# Side-chain changes in a minibinder against QslA

The target is QslA, a Pseudomonas antiactivator of the quorum-sensing regulator LasR.

Target sequence: MYEYVSVPSAEGSPAIRTPWGDKYAPVIKDGVRCAETWLEGSSLPLWWALSHNRKCHRPGDYQEAFEAGFLLRLQQTLIIRREAVFPINQLRCLSL

Starting binder, 92 residues: SEEELYRRIRASQREIFRIFEKIEDGTVTDEDVERLARALDELADALDEAAKIGMPSYAGDILILRDIAKELASSDPRVRRALAEFYRRRGQ

The two are predicted to dock like this:
């Protein structure tokens, strides 16, 4: 039985278990890292950060696993920020 | 099942992201806009079902896609209209 990859907990949000098998762990971790980099104050548009960084992985399942890591880390962080304090600067960057 | 539901979510996101690429490239068509509207509905339906069976939360997925869509929609009024209609129907 394959072990499923988990996206580690983010501050205030629990870890999220994914249906991705072990071979996708490095790619999911890379997606998480890229999302964290964007959240720390990247001036790049959100779509560009996701779509550009995923391209270094093979098309298909590996790019989708990257997307999963990226989106789940954002989900953990943005849900908390949107419900408590929403960062206006990130919205303005996304609206350009 | 959770597996089937996750496959639906992945399929919807794949179609949405394919269309996002076309919006960014300036090659989006009227048919693409109609497909985007359908894919957003399918994703929202799948996320609603996931919530009912206690799958991990995907509430942020719609918000994340909304932010990306706003970022891209400034380039095409047809996309802006499709997104506005989608969020209106969903009570956003």

The site is a largely helical surface bordered by loops. Target L46, W47, L50, L71, L72 and L74 form its hydrophobic portion, alongside the charged R54, D61, E64 and E67 and the polar Q75. A target loop carrying I16 through W20 lies at one edge. The starting binder meets this surface mainly through helices 1 and 3.

All structures and all differences in binding are predicted rather than measured. Each candidate is built from and compared with the baseline, the best design up to that point.

## 1. Y6F/S57Y

In silico, Y6F/S57Y should raise affinity for QslA. In helix 1, F6 keeps the contact with target P19 and trades a hydrogen bond to target W20 for packing. In the binder loop, S57 only grazes target Q75, whereas Y57 lies against target T18, P19 and L72 and hydrogen-bonds to W20. Added burial may explain the gain, though neither change is isolated. Both enter the baseline.

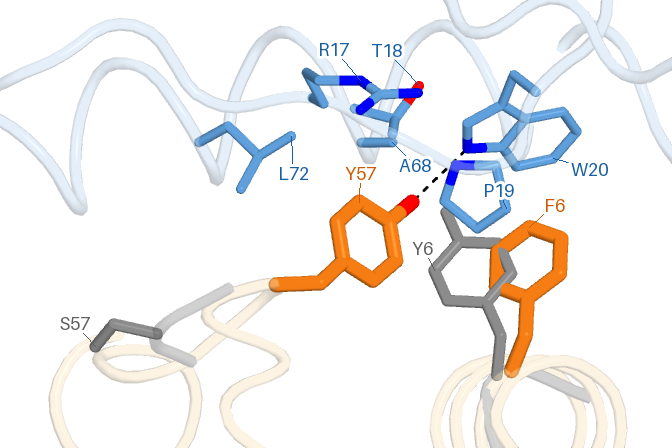
S57Y and Y6F near target T18, P19, W20 and L72, with the old binder laid onto the new pose (old side chains gray, new ones orange, target residues blue). Throughout, dashed lines are the polar contacts of just the one model drawn; some don't hold up in repeat predictions, and the text doesn't count them.

## 2. F6L/F17Y

F6L/F17Y seems to hurt predicted binding badly. In helix 1, L6 retains target P19 but loses W20, and Y17 retains target W47 and E67 but loses L50. The binder also shifts. A hydroxyl may be unwelcome in the largely nonpolar surroundings of position 17, but the smaller residue at 6 could contribute. The baseline stands.

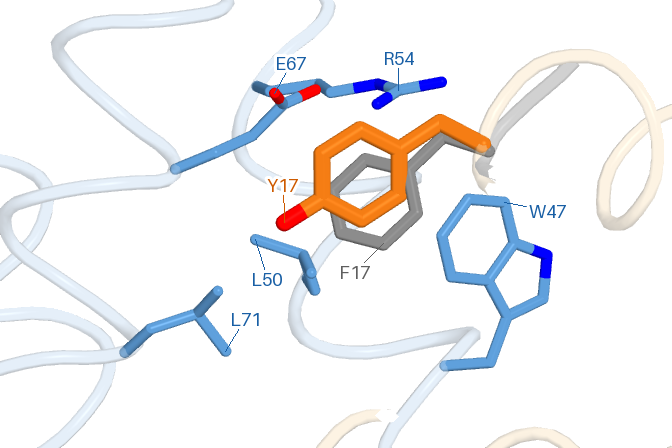
F17Y among target W47, L50, E67 and L71.

## 3. R10K/Y57R

According to the prediction, R10K/Y57R binds worse than the baseline. In helix 1, R10 rests on target W20 and pairs with target D61 and E64; lysine, lacking the broad guanidinium group, keeps only the E64 salt bridge. Binder R57 makes glancing contacts in place of the tyrosine's packing and hydrogen bond. Either loss could matter, and neither change is kept.

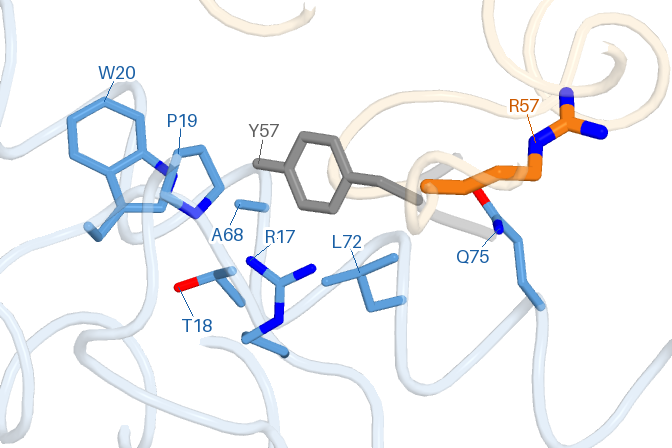
Y57R beside target T18, P19, W20 and L72.

## 4. Y58L/L63W

Y58L/L63W is predicted to have essentially no effect on binding. Binder loop position 58 only brushes the target as either residue, and position 63 in helix 3 finds no stable partner before or after. Both appear peripheral in this pose, and the baseline is unchanged.

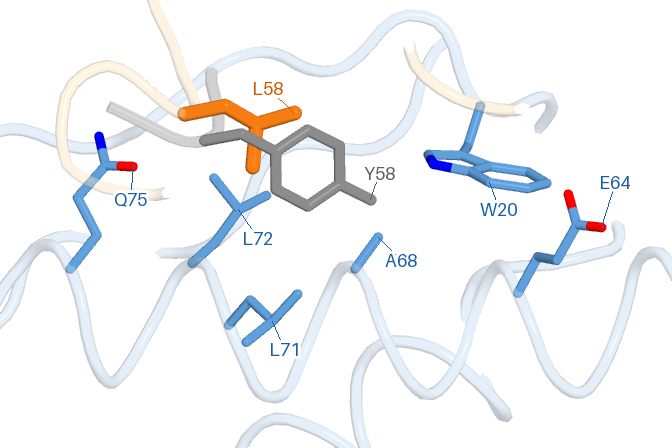
Y58L near target W20, A68, L72 and Q75.

## 5. Y57L/L72A

With Y57L/L72A, the binder is expected to bind far worse. The candidate removes both the tyrosine that engages the target's T18–W20 stretch and the helix 3 leucine that touches target W47. The complex cannot be modelled reliably, so the new contacts are unknown; weakening two separate parts of the interface is a plausible cause. Both changes are dropped.

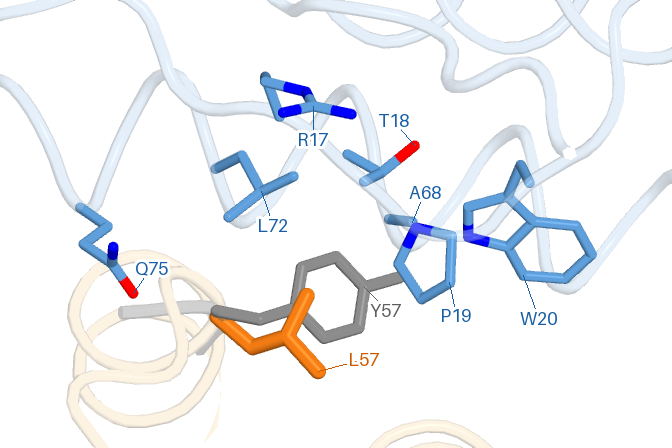
Y57L laid onto the earlier design's pose, near target T18, P19, W20 and L72.

## 6. F17L/F20M

Per the model, F17L/F20M probably lowers affinity sharply. In helix 1, L17 keeps target E67 but no longer reaches W47 or L50, while M20 still meets target W47. The binder moves and loses some packing against the target loop. The surface around target W47 may need broad aromatic partners, so far as a paired change can show. Both phenylalanines stay.

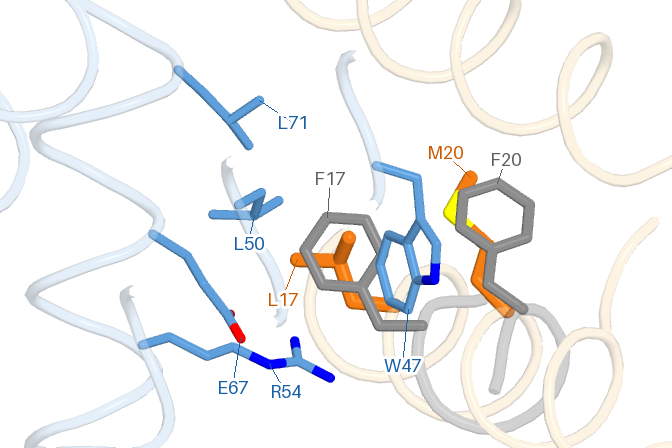
F17L and F20M against target W47, L50, E67 and L71.

## 7. R14N

In silico, R14N should leave affinity about the same. The salt bridge from helix 1 to target E64 gives way to a hydrogen bond and packing with the same residue. A neutral polar partner apparently suffices here. The baseline retains R14.

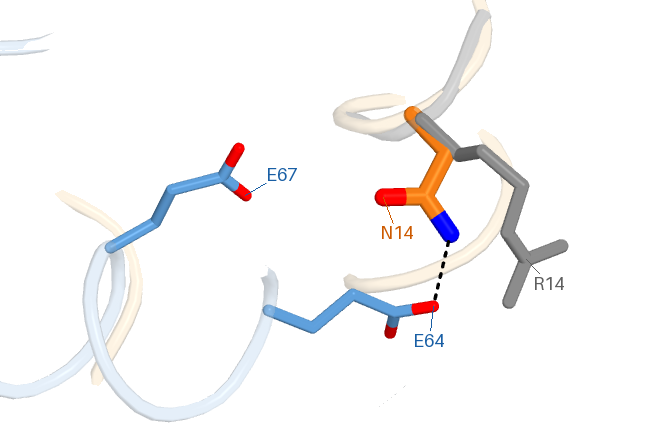
R14N beside target E64 and E67.

## 8. E2R/I68L

E2R/I68L seems neutral for predicted binding. Binder position 2, at the start of helix 1, has no steady contact with either charge. In helix 3, L68 covers target L46 and W47 as isoleucine does, suggesting that either aliphatic shape fits. Neither change is carried forward.

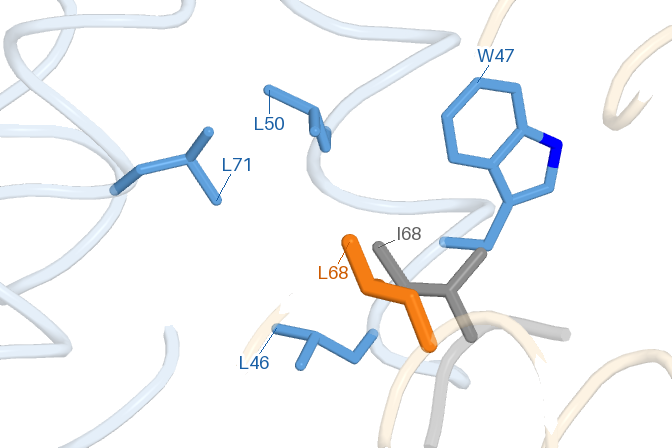
I68L against target L46 and W47.

## 9. D61W/G91Y

The prediction has D61W/G91Y binding better than the baseline. In helix 3, binder D61 scarcely reaches target L71 and Q75; W61 spreads over target A68, L71 and L72 and forms a backbone hydrogen bond to Q75. Binder position 91, in helix 4, makes no steady contact. Replacing a carboxylate with an indole beside a nonpolar patch is the likelier cause, although it is not tested alone.

The pose also shifts. Binder F6 leaves target W20 and gains Y4, R17 and T18, binder R10 loses its bridge to target E64, and binder Y57 parts from target T18. Both changes join the baseline.

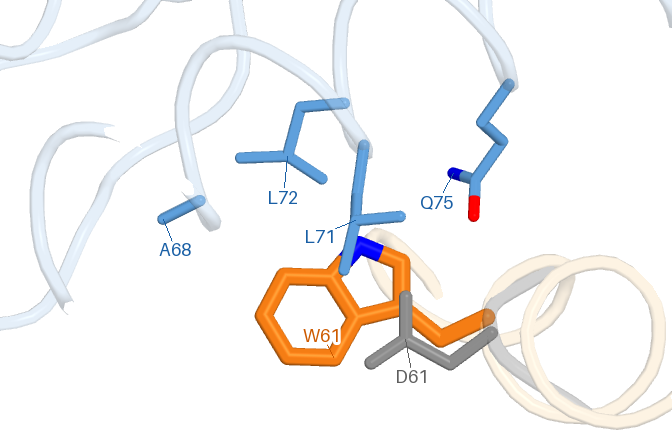
D61W over target A68, L71, L72 and Q75.

## 10. F6Y/F20M

F6Y/F20M weakens computed binding. Binder Y6 recovers its hydrogen bond to target W20 but gives up packing with target Y4, R17 and T18. Binder M20 still touches target W47, though without a ring. The hydrogen bond may not repay the lost packing, or methionine may be the poorer partner. The candidate is set aside.

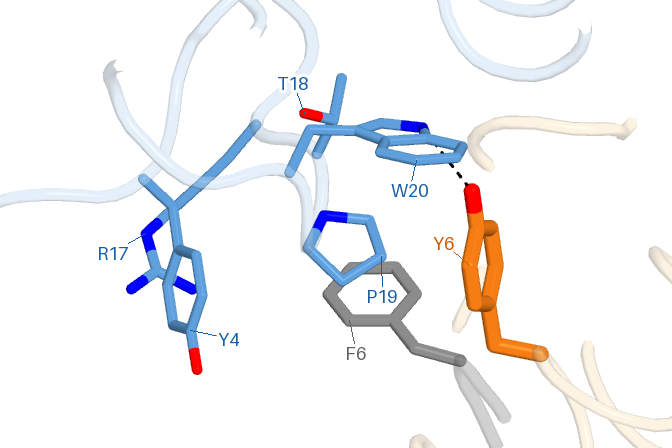
F6Y among target Y4, R17, T18, P19 and W20.

## 11. R10M/R66K

R10M/R66K is expected to make the design a weaker binder. M10 leans on target E64, losing the arginine's salt bridge to target D61 and its packing with P19 and W20. In helix 3, K66 loses only a marginal contact with target L94. Position 10 is the more plausible cause, consistent with the earlier lysine candidate. Both arginines remain.

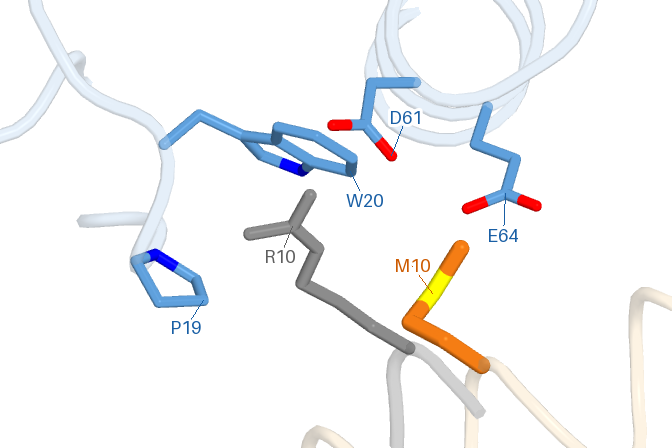
R10M near target P19, W20, D61 and E64.

## 12. E21W/L72V

Per the model, E21W/L72V probably lowers affinity. In helix 1, W21 contacts target W47, S51 and R54 but cannot form the glutamate's salt bridge to R54. Binder V72 still reaches target W47 with a shorter side chain. The wider contact seems not to offset the lost charge pair, the smaller residue, or both. The baseline holds.

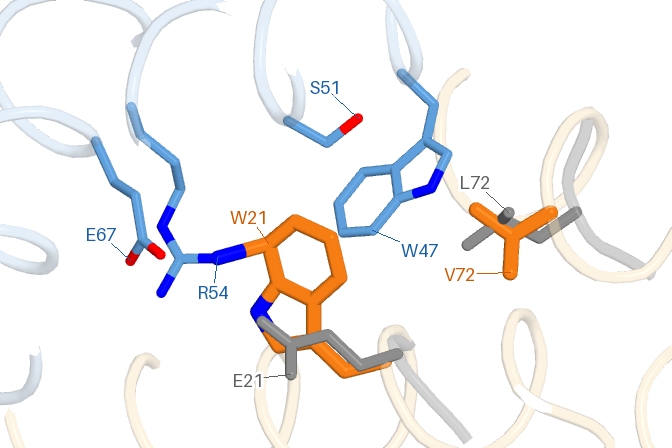
E21W and L72V around target W47, S51 and R54.

## 13. Q13K

In silico, Q13K should not appreciably alter affinity. In helix 1, Q13 hydrogen-bonds to target E67 and the backbone of target E64; lysine instead forms a salt bridge with E67. The binder shifts, restoring the bridge from R10 to target E64 while F6 loses packing. These effects may roughly cancel, and Q13 is retained.

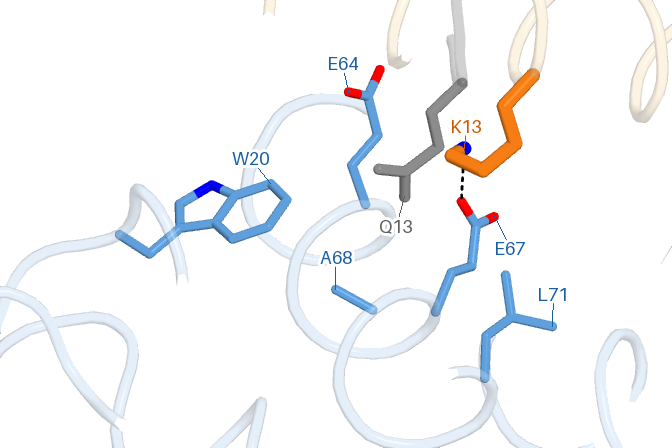
Q13K beside target E64 and E67.

## 14. E24F/L72R

E24F/L72R seems to hurt modelled binding severely. In the baseline, E24 of helix 1 and L72 of helix 3 both lie against target W47, and E24 hydrogen-bonds to it. Phenylalanine cannot supply that bond, and arginine puts a charge at a hydrophobic contact. With no dependable pose for the candidate, these explanations remain tentative. Neither change is adopted.

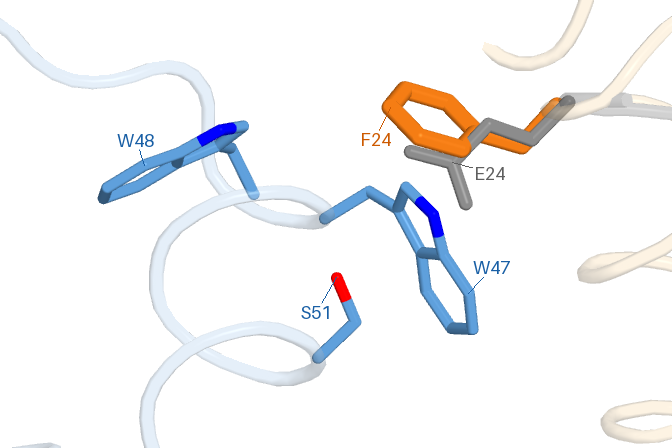
E24F laid onto the earlier design's pose, beside target W47, W48 and S51.

## 15. A59H/E71I

According to the prediction, A59H/E71I binds far worse than the baseline. Both positions lie in helix 3. E71 nestles against target P45 and W47 and hydrogen-bonds to the backbone of L46 and W47, probably capping the start of that target helix. I71 holds none of these contacts, and the pose moves. Binder position 59 loses only a faint contact with target Q75, so the glutamate is likely the greater loss. The baseline is kept.

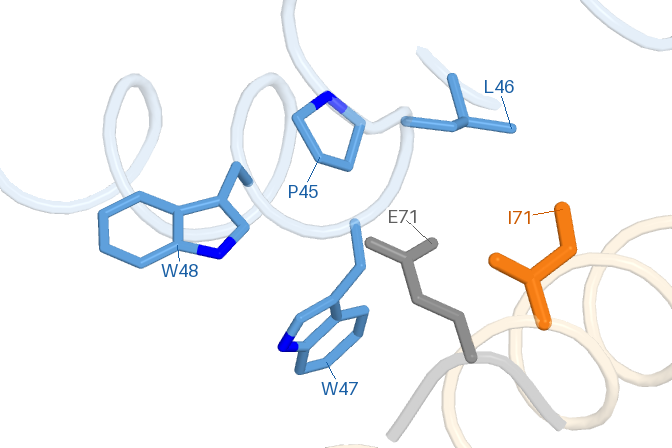
E71I near target P45, L46, W47 and W48.

## 16. Q13P

Q13P is predicted to weaken binding. Proline loses the hydrogen bonds to target E64 and E67 and, unlike lysine, offers nothing in exchange. It may also distort helix 1, where binder F17 loses contact with target L71. The change is discarded.

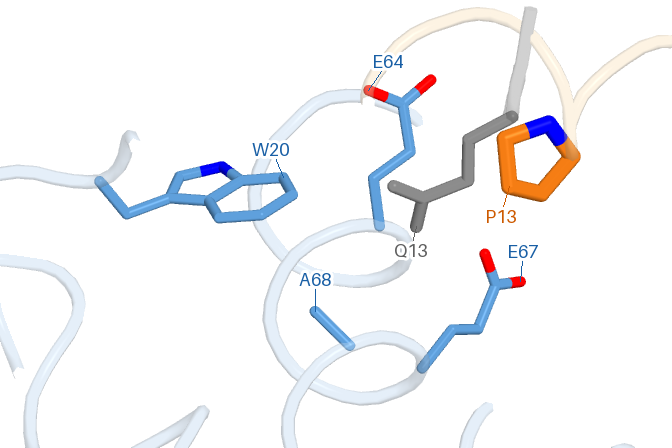
Q13P near target W20, E64, E67 and A68.

## 17. Y57S

Y57S is expected to make the design bind better. In the pose adopted since candidate 9, binder Y57 packs only against target I16. Serine gives up that contact but preserves the backbone hydrogen bond to target Q75, while binder F6 loses some packing. The contacts do not explain the gain. This return to the starting residue becomes part of the baseline.

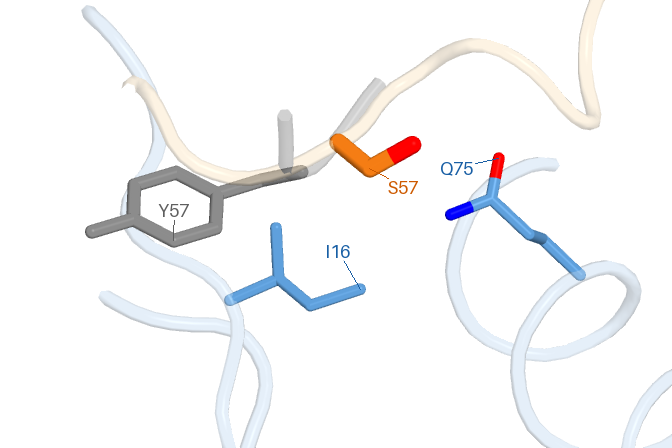
Y57S beside target I16 and Q75.

## 18. E24M

Per the model, E24M probably causes a large drop in affinity. Methionine still lies against target W47 but loses the hydrogen bond, and packing gained elsewhere does not compensate. Because this change is made alone, it points to the polar interaction with the indole as important. Binder E24 stays.

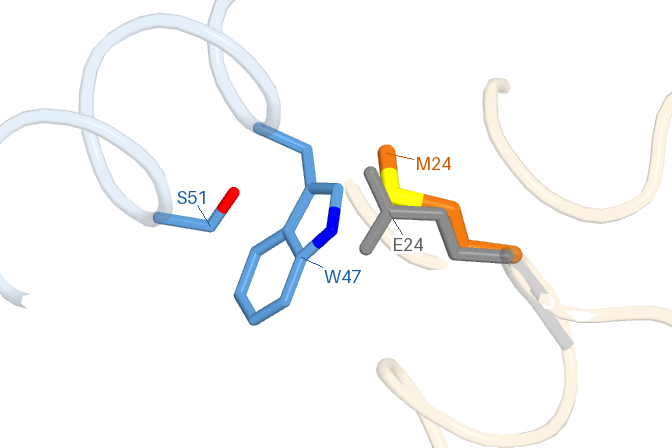
E24M next to target W47 and S51.

## 19. G60Y

In silico, G60Y should lower affinity greatly. In helix 3, Y60 keeps the backbone hydrogen bond to target Q75 and adds packing with target Q75 and I79, so the contacts alone do not account for the result. One possibility is that a bulky ring strains a close approach that glycine permits. The change is not kept.

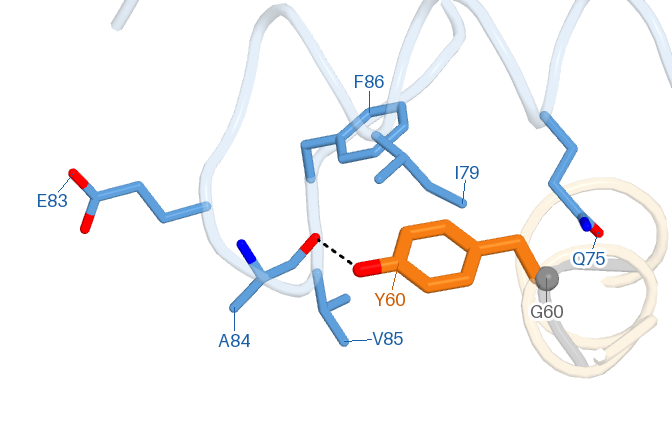
G60Y among target Q75, I79, V85 and F86.

## The final design

The best design is candidate 17, which differs from the start by Y6F/D61W/G91Y. It is predicted to bind far better than the starting binder, and its interface is modelled with confidence.

Final sequence: SEEELFRRIRASQREIFRIFEKIEDGTVTDEDVERLARALDELADALDEAAKIGMPSYAGWILILRDIAKELASSDPRVRRALAEFYRRRYQ

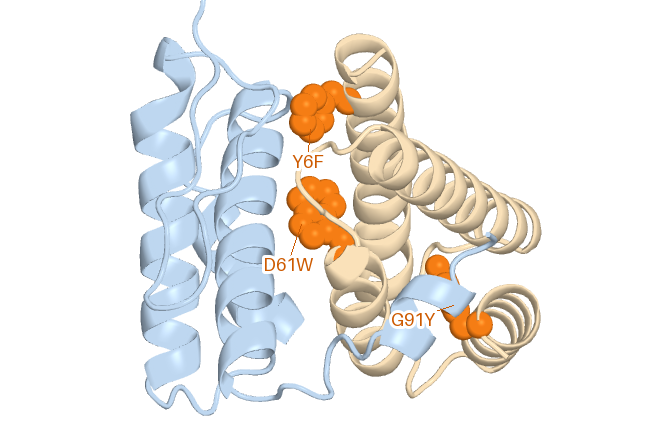
The whole final complex, with QslA pale blue, the binder pale orange and the side chains that differ from the start shown as orange spheres.

## What QslA wants from a binder

The predictions favor surrounding target W47 with both nonpolar and acidic side chains. On the binder, aromatic F17 and F20 and aliphatic I68 and L72 supply the packing, with leucine also tolerated at 68. Binder E24 hydrogen-bonds to target W47, binder E71 engages the target backbone there, and binder E21 pairs with target R54. Of these positions, only 24 is tested by a single change.

Along helix 1, the predictions favor phenylalanine at 6 against target P19 and arginine at 10, which both rests on target W20 and pairs with target D61. Binder positions 13 and 14 accept alternative polar residues that still engage target E67 or E64.

Near the start of helix 3, the favored arrangement is a tryptophan at binder position 61 over target A68, L71 and L72, with small residues at 57 and 60 and backbone hydrogen bonds to target Q75. The preference at 57 appears to depend on the pose, since tyrosine accompanies a predicted gain before W61 is present. In the final model, binder Y58 adds packing against target I16 and L72, L63 against target V85 and F86, and I64 against target L71, L74 and Q75.

The predictions argue against replacing the glutamates around target W47 with hydrophobic residues, trimming the nonpolar side chains there, placing proline at binder position 13, or adding bulk at 60, even when a change creates new contacts.